# Changing a nanobody against a nuclear transport factor 2 family protein

The target is a nuclear transport factor 2 family protein from Rhodobacterales, or possibly one domain of it: MSDMIKQAERAVWEALKTGDAGADAALLSADFLGVYPSGFAGRADHCGQLAGGPTVAGYRISEEHMMALGADHWLYAYHAEYRRPDGADAAMLVSSIWRRDGGGWRNIFSQDTPLDPAEKATGAMS

The starting nanobody, numbered sequentially rather than by an antibody scheme: EVQLVESGGGVVQPGGSLRLSCVASRIDVRYKSMAWYRQTPGNQRDWLATIWKDGDTDYADSVKGRFTVSRDNAKNTVYLQMNSLRPEDTALYYCRDFGSDYWGQGTLVTVSS

Folding the sequences together gives this model.
Amino acid sequence: MSDMIKQAERAVWEALKTGDAGADAALLSADFLGVYPSGFAGRADHCGQLAGGPTVAGYRISEEHMMALGADHWLYAYHAEYRRPDGADAAMLVSSIWRRDGGGWRNIFSQDTPLDPAEKATGAMS
Amino acid sequence: EVQLVESGGGVVQPGGSLRLSCVASRIDVRYKSMAWYRQTPGNQRDWLATIWKDGDTDYADSVKGRFTVSRDNAKNTVYLQMNSLRPEDTALYYCRDFGSDYWGQGTLVTVSS
């Protein structure tokens, strides 16, 4: 259960790392809501950031928290360290909500809390 | 507040070696990913190497095979071993922990004959 959600979250990170807009969009619900320093974003905005290529060059997830919100919903929160393609490093706290969808899970909500104030201007979305 | 103090820079001939040190305070380098950067006047800082908190390392193509990043947890210190130095490696070198907006003074490396 929690391992599937952790794997799904990492699949989003891998899509950002490979620049795979299709893989990214497939993991997000049609009603996805992202809350980022750059503003609110839907699924089209989230996968659209990959039009110019990957937004992540490498990453590590730690300090993981899992919270059941019901039979079909889980919150996953964690600390992320990542490097952007231009070499700049960053860290943030991430909150994601996953909803059961058939035999799998879809990300319906994500919020990034940057730990580096300079990251607010980049617009990167996890 | 986190402080990172870079040292070990100096003047060296092409083909030479130097080891840079980054002594950290108010963070524990065991639990943080750390990176090295360098900067020439008028340019952005260039990423060189990362040592992830799990011990994995990544390098920029320009230094891969010549530079090695490592960590000594007992001394709360991160190192950059630089071998086969070239004149284009002349720069001010900085270390950084991920998520920090702190930049120290750096340590100057000059590669010249």

All structures and binding effects here are computed predictions, so experiments might show something different.

## 1. R96->H

The binder's R96, in CDR3, lies against target D89 and forms salt bridges with D89 and D116. The predicted annotation for R96->H is affinity-enhancing, and this mutant becomes the incumbent, the design on which further changes are made.

H96 hydrogen-bonds to target D89, as the backbone of binder G99 now does too. The salt bridges are gone, so the compact ring may help by letting the loop settle around the carboxylate.

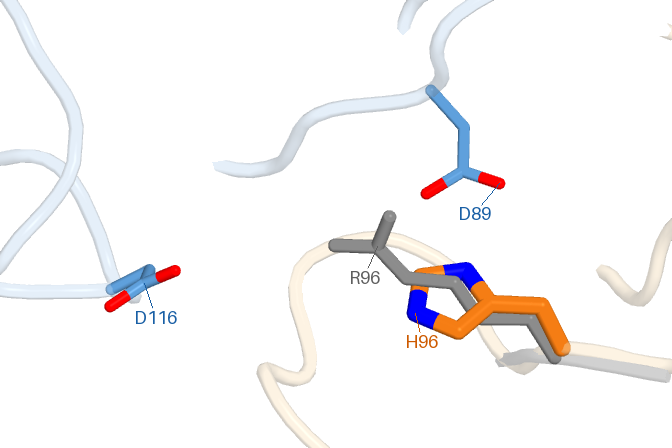
R96->H beside target D89 and D116, with the old side chain gray, the new one orange and target residues blue. Each close-up shows one of several predicted models, with close polar atoms joined by dashes; the text follows the consensus of the predictions, so the two can differ.

## 2. K32->R

The binder's K32, in CDR1, only grazes target E81. The K32->R mutant is predicted to be less able to bind the target and is set aside.

R32 finds no lasting partner. Binder S33 and Y37 lose backbone-mediated hydrogen bonds with target E81 and D89, respectively, and binder D54 eases away from target R60. Since the charge is unchanged, the bulkier guanidinium group is the likelier cause.

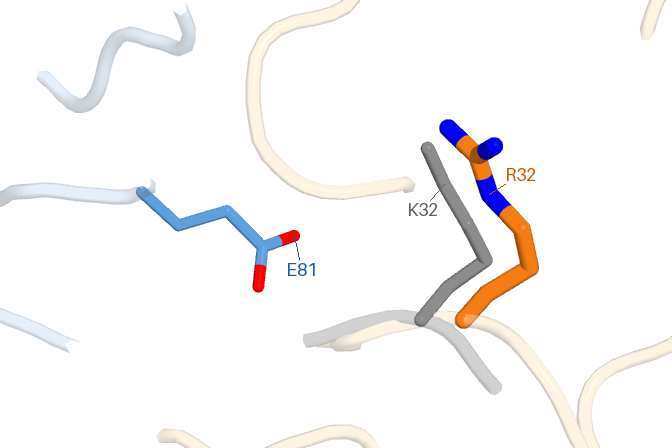
K32->R beside target E81.

## 3. A35->L

The binder's A35, at the end of CDR1, makes marginal contact with target D89. As a result of A35->L, much predicted affinity is lost, and alanine stays.

L35 presses against target D89, and binder K53 gains bonds to target E63 and H79. However, binder S33, Y37 and W47 lose contacts with target E81, D89 and G87, respectively. A nonpolar group crowding a carboxylate probably displaces water without replacing its hydrogen bonds.

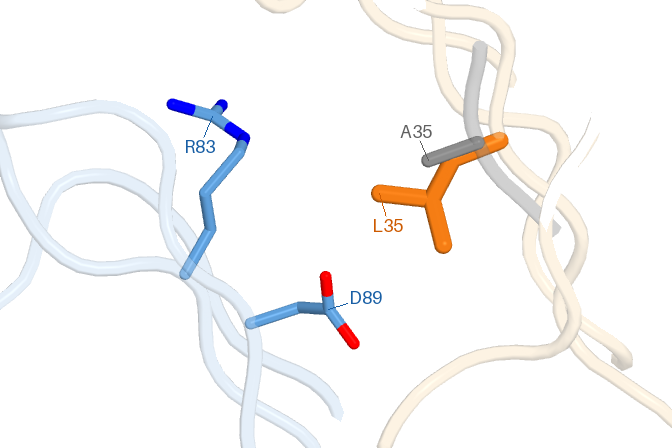
A35->L beside target R83 and D89.

## 4. F98->R and G99->L

In the binder's CDR3, F98 rests on target E81, Y82 and D89, while the G99 backbone hydrogen-bonds to D89. The predicted annotation for F98->R with G99->L is strongly affinity-reducing, so neither is kept.

The mutant cannot be placed reliably on the target. Losing either the aromatic ring or glycine's flexibility could be responsible, and the pairing does not separate them.

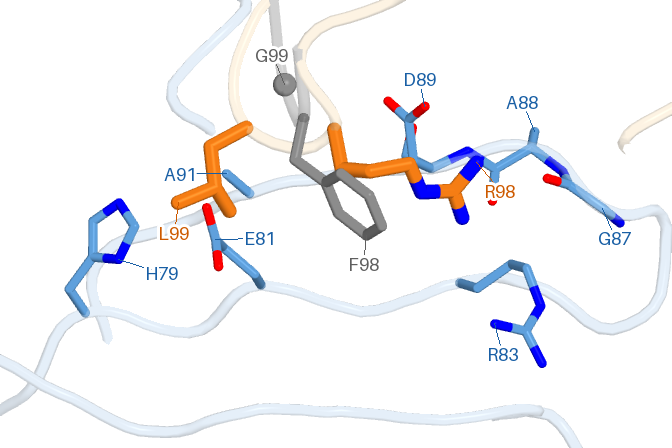
F98->R and G99->L laid onto the incumbent's pose, near target residues including E81, R83 and D89.

## 5. W52->I and G99->N

The binder's W52, in CDR2, spreads across target G58, Y59, R60 and E81, and binder G99 bonds to target D89. Together, W52->I and G99->N are expected to leave the binder far less able to bind, and the incumbent stands.

No dependable bound structure emerges. Isoleucine probably cannot cover the strand surface as a flat indole does, although asparagine might equally disturb CDR3.

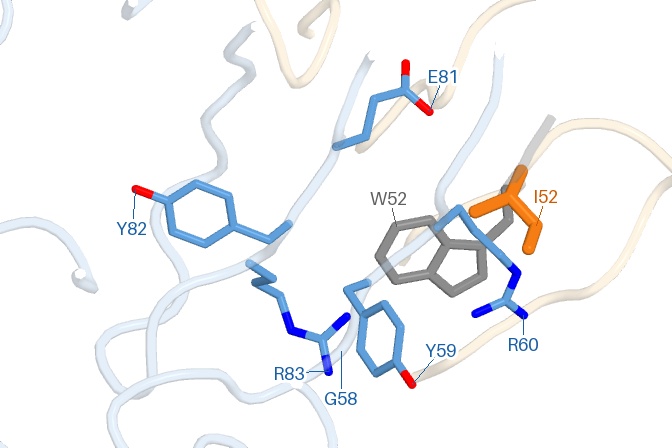
W52->I laid onto the incumbent's pose, near target residues including Y59, R60 and E81.

## 6. T50->V and D97->L

The binder's T50, in CDR2, brushes target R83, and its D97, in CDR3, brushes target D89. As a result of T50->V and D97->L, predicted affinity is gained, and both enter the incumbent.

The binder shifts on the target. V50 has no persistent contact, while L97 meets target A121. Binder K53 gains a salt bridge to target E63 and a hydrogen bond to H79, and binder D56 settles against target R60. Binder S33, Y37 and W47 give up some contacts.

Trading an acid near target D89 for a nonpolar contact plausibly helps, but neither change can be credited alone. The same K53 bonds appear in mutant 3, so they do not guarantee improvement.

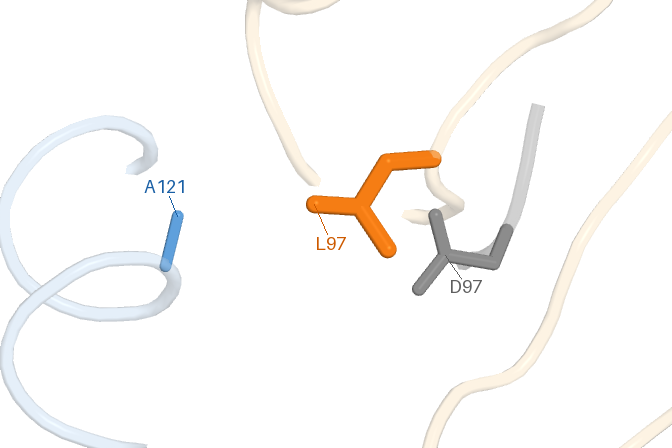
D97->L beside target A121.

## 7. K53->R and G99->L

The binder's K53, in CDR2, pairs with target E63 and hydrogen-bonds to H79, while binder G99 holds target D89 through its backbone. K53->R with G99->L is annotated as strongly affinity-reducing in the prediction, and the pair is dropped.

R53 keeps lysine's bonds and leans on target H79 and E81. L99 keeps its backbone bond, lies against target D89, A90 and P117, and bonds to the A118 backbone. Meanwhile, the binder's framework residue Y37 loses its hydrogen bonds to target G87 and D89. The added bulk may pry this anchor loose, costing more than the new contacts return.

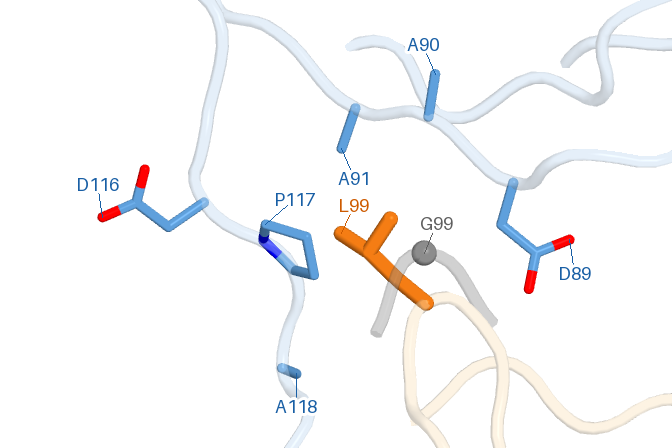
G99->L among target residues including D89, A90, P117 and A118.

## 8. Y102->D

The binder's Y102, at the end of CDR3, sits against target A121. The Y102->D mutant is predicted to be about as able to bind as the incumbent, which keeps its tyrosine.

D102 has no stable partner, and binder D101 comes near the like-charged target D116. The ring's contact seems to contribute little.

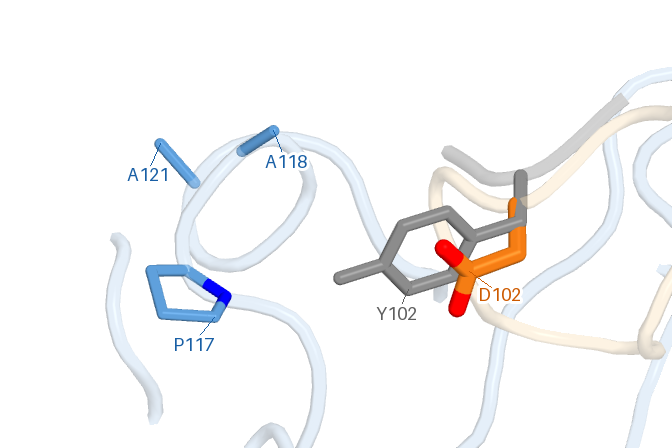
Y102->D beside target P117, A118 and A121.

## 9. D54->M

The binder's D54, in CDR2, forms a salt bridge with target R60. As a result of D54->M, modelled affinity is lost, so aspartate remains.

M54 does not engage the target steadily. Binder D58 picks up a salt bridge to target R60, but this apparently does not replace a carboxylate at position 54.

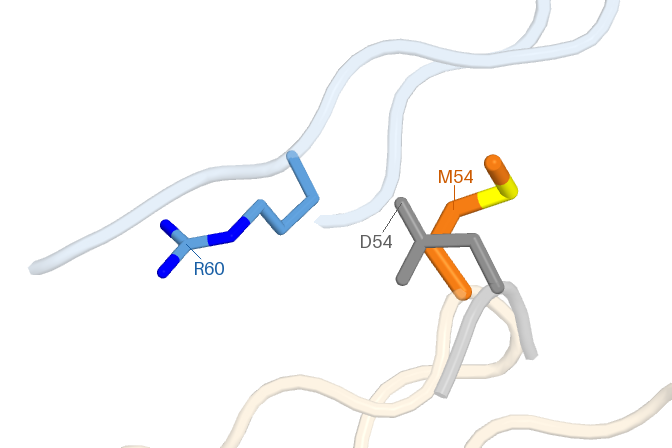
D54->M beside target R60.

## 10. R26->F

The binder's R26, in CDR1, only just reaches target M125. The computed annotation for R26->F is affinity-neutral, and the incumbent is unchanged.

F26 makes no lasting contact. Aromatic rings often pair well with methionine, but this position is probably too peripheral to benefit.

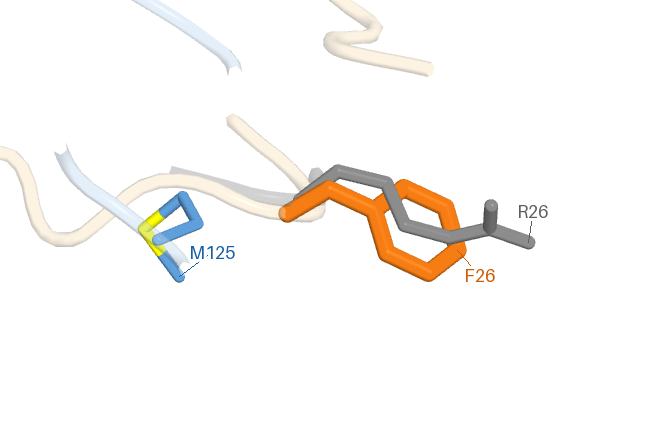
R26->F beside target M125.

## 11. H96->Y and Y102->M

In the binder's CDR3, H96 hydrogen-bonds to target D89 and Y102 touches target A121. H96->Y with Y102->M is expected to leave the binder much less able to bind, and both are discarded.

The binding arrangement becomes uncertain. Because position 102 tolerates aspartate, suspicion falls on the larger ring at position 96, though that change is not isolated.

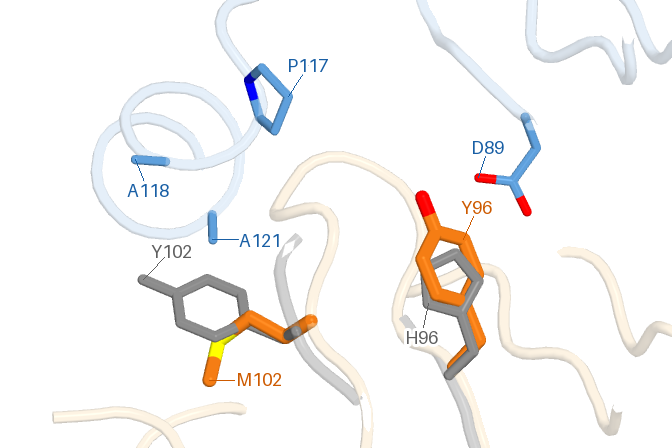
H96->Y and Y102->M laid onto the incumbent's pose, near target D89, P117, A118 and A121.

## 12. K53->S and F98->I

The binder's K53 bonds to target E63 and H79, and its F98 covers target E81, Y82, R83 and D89. As a result of K53->S and F98->I, predicted affinity falls sharply, and the incumbent stays.

There is no trustworthy complex to inspect. Serine lacks lysine's reach and charge, and isoleucine lacks phenylalanine's flat face, so either could account for the loss.

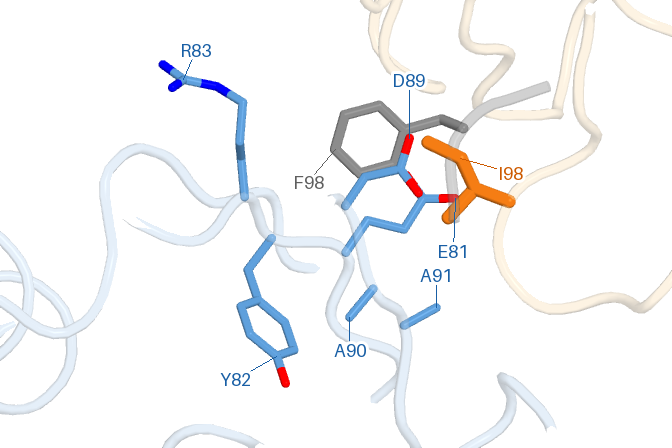
F98->I among target residues including E81, Y82, R83 and D89.

## 13. H96->R

H96->R restores the binder's starting residue in place of the histidine bonded to target D89. Its predicted annotation is strongly affinity-reducing, so histidine is retained.

The mutant has no well-defined position on the target. The direction agrees with mutant 1, yet the starting design does form a modelled interface with arginine. The shift accompanying T50->V and D97->L may have left less room for a long side chain.

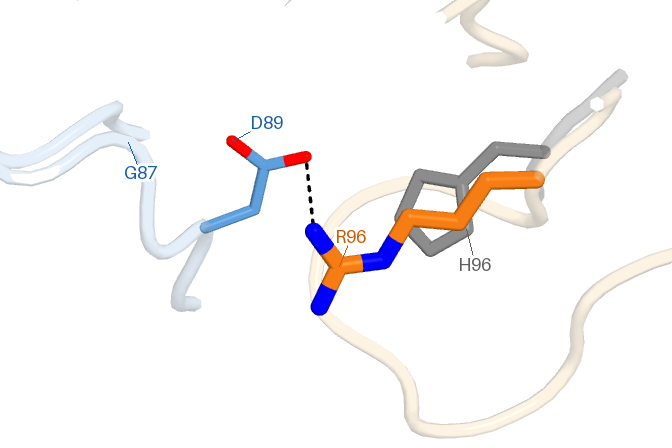
H96->R beside target G87 and D89.

## 14. R26->K

R26->K preserves the positive charge where the binder's CDR1 skims target M125. The mutant is predicted to be about as able to bind as before, and arginine stays.

K26 forms no steady contact. With arginine, phenylalanine and lysine faring alike, this side chain appears to matter little.

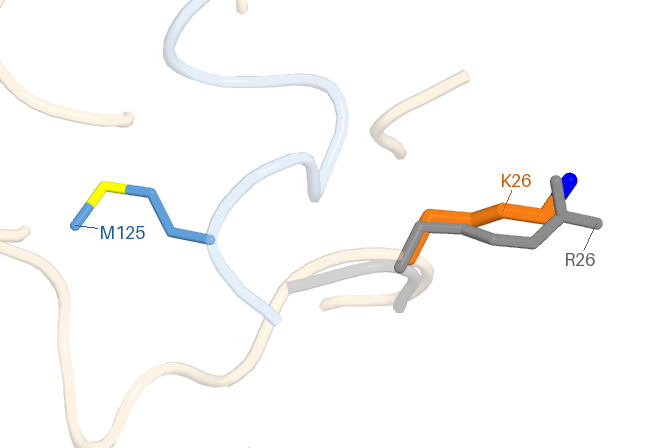
R26->K beside target M125.

## 15. F98->K

The binder's F98 lies across target E81, Y82, R83 and D89. As a result of F98->K, a great deal of predicted affinity is lost, and phenylalanine is kept.

No convincing bound arrangement is found. This single change shows that position 98 matters in its own right. Despite the nearby acids, the site seems to favor a broad nonpolar face against the strands over a flexible cation.

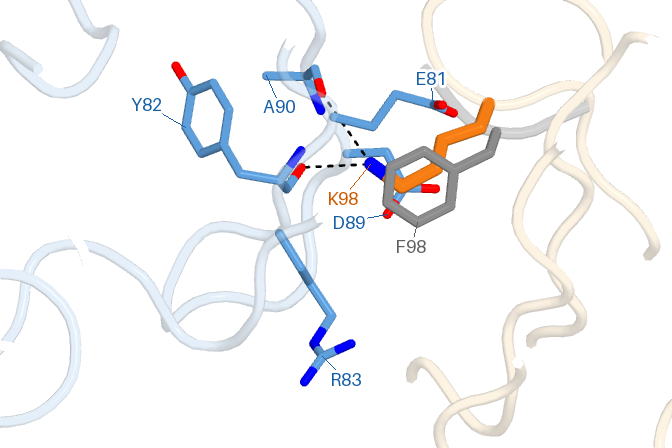
F98->K beside target E81, Y82, R83, D89 and A90.

## 16. I27->L and D56->Y

The binder's I27, in CDR1, lightly touches target M125, while its D56, in CDR2, lies against target R60 and forms a salt bridge with it. The predicted annotation for I27->L with D56->Y is affinity-enhancing, and this mutant becomes the incumbent.

L27 has no persistent contact. Y56 gives up the salt bridge but still rests on target R60. Aromatic rings can interact favorably with arginine, making Y56 the likelier contributor, although neither change is tested alone.

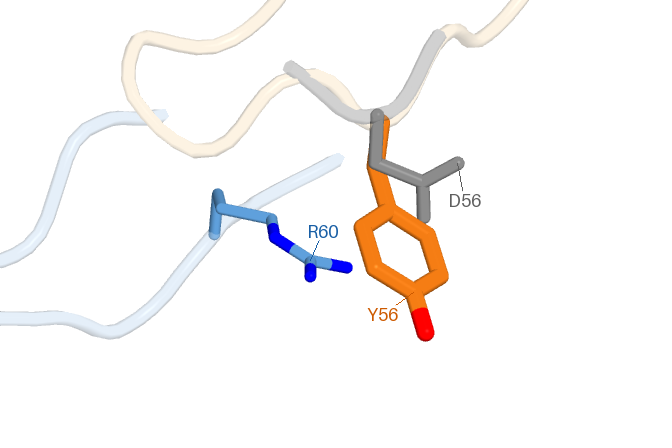
D56->Y beside target R60.

## 17. F98->K

F98->K is now made in the new incumbent, where binder F98 still covers target E81, Y82, R83 and D89. It is expected to leave the binder far less able to bind and is rejected.

Again the binder cannot be placed with confidence, suggesting that L27 and Y56 do not relieve its dependence on the CDR3 ring.

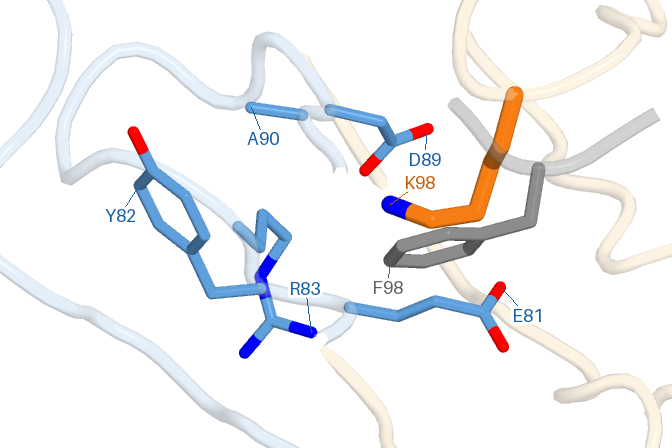
F98->K with target E81, Y82, R83, D89 and A90.

## 18. S100->G

The binder's S100, in CDR3, makes glancing contact with target D89 and P117. As a result of S100->G, computed affinity is lost, and serine remains.

G100 touches the same residues just as lightly, while binder K53 loses a hydrogen bond to target S62. The local contacts do not explain the result, though glycine may make the loop too mobile.

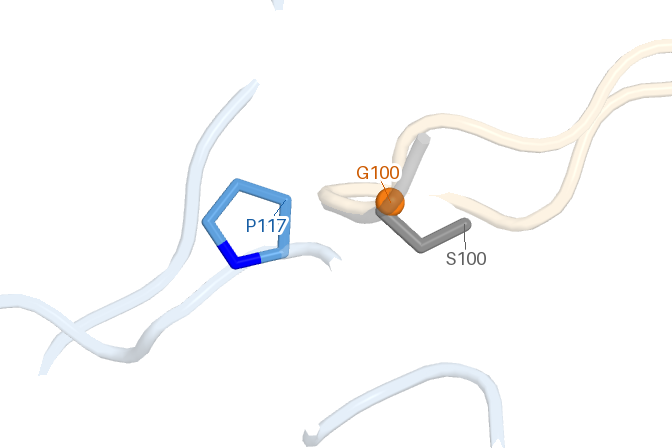
S100->G beside target P117.

## 19. D101->Y

The binder's D101, in CDR3, rests against target P117. The predicted annotation for D101->Y is affinity-reducing, and the incumbent stands.

Y101 contacts target P117 and A118. In CDR1, binder L27 and Y31 now meet target A121 and M125, respectively, and binder K32 bonds to the backbone of target K120. These added contacts leave the loss unexplained, and they show that a wider interface need not fare better.

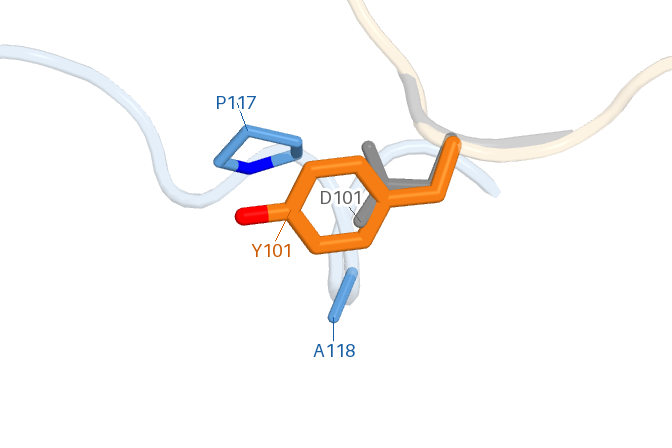
D101->Y beside target P117 and A118.

## The final design and what the target wants

The best design is mutant 16, which carries I27->L, T50->V, D56->Y, R96->H and D97->L. It is predicted to bind far better than the starting nanobody, and its interface is modelled with confidence.

Its sequence: EVQLVESGGGVVQPGGSLRLSCVASRLDVRYKSMAWYRQTPGNQRDWLAVIWKDGYTDYADSVKGRFTVSRDNAKNTVYLQMNSLRPEDTALYYCHLFGSDYWGQGTLVTVSS

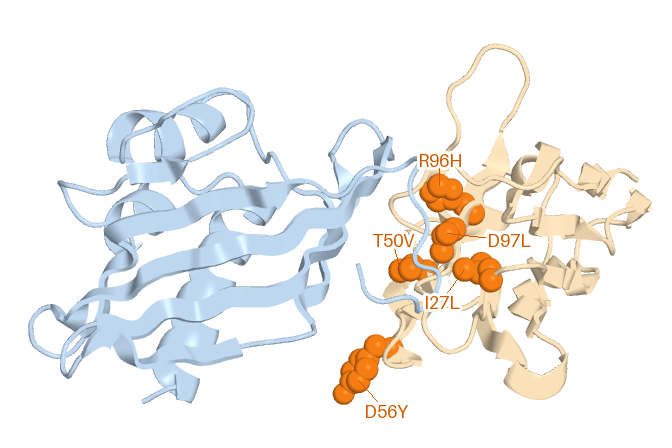
The whole final complex, with the target pale blue, the binder pale orange and side chains that differ from the start as orange spheres.

The predictions favor a binder that grips the target's strands with CDR3 and CDR2. In CDR3, they favor phenylalanine at position 98, lying across target E81, Y82, R83 and D89, and a compact histidine at 96. Binder H96, the G99 backbone and framework Y37 surround target D89 with hydrogen bonds. Nonpolar residues at binder positions 50 and 97 are favored as a pair.

In CDR2, the favored arrangement meets target R60 with an acid at position 54 and aromatic rings at 52 and 56, while lysine at 53 reaches target S62, E63 and H79. The evidence for binder positions 52, 53, 56 and 99 comes only from paired changes, so it is less firm. Binder S33, Y37 and W47 also contact the target, but their alternatives are untested.

The predictions argue against replacing binder F98 or D54, adding bulk at 32, 35, 96, 99 or 101, and placing glycine at 100. Positions 26 and 102 appear more tolerant. Although this surface is rich in acids, the predictions favor close fit and well-placed hydrogen bonds over extra positive charge in CDR3.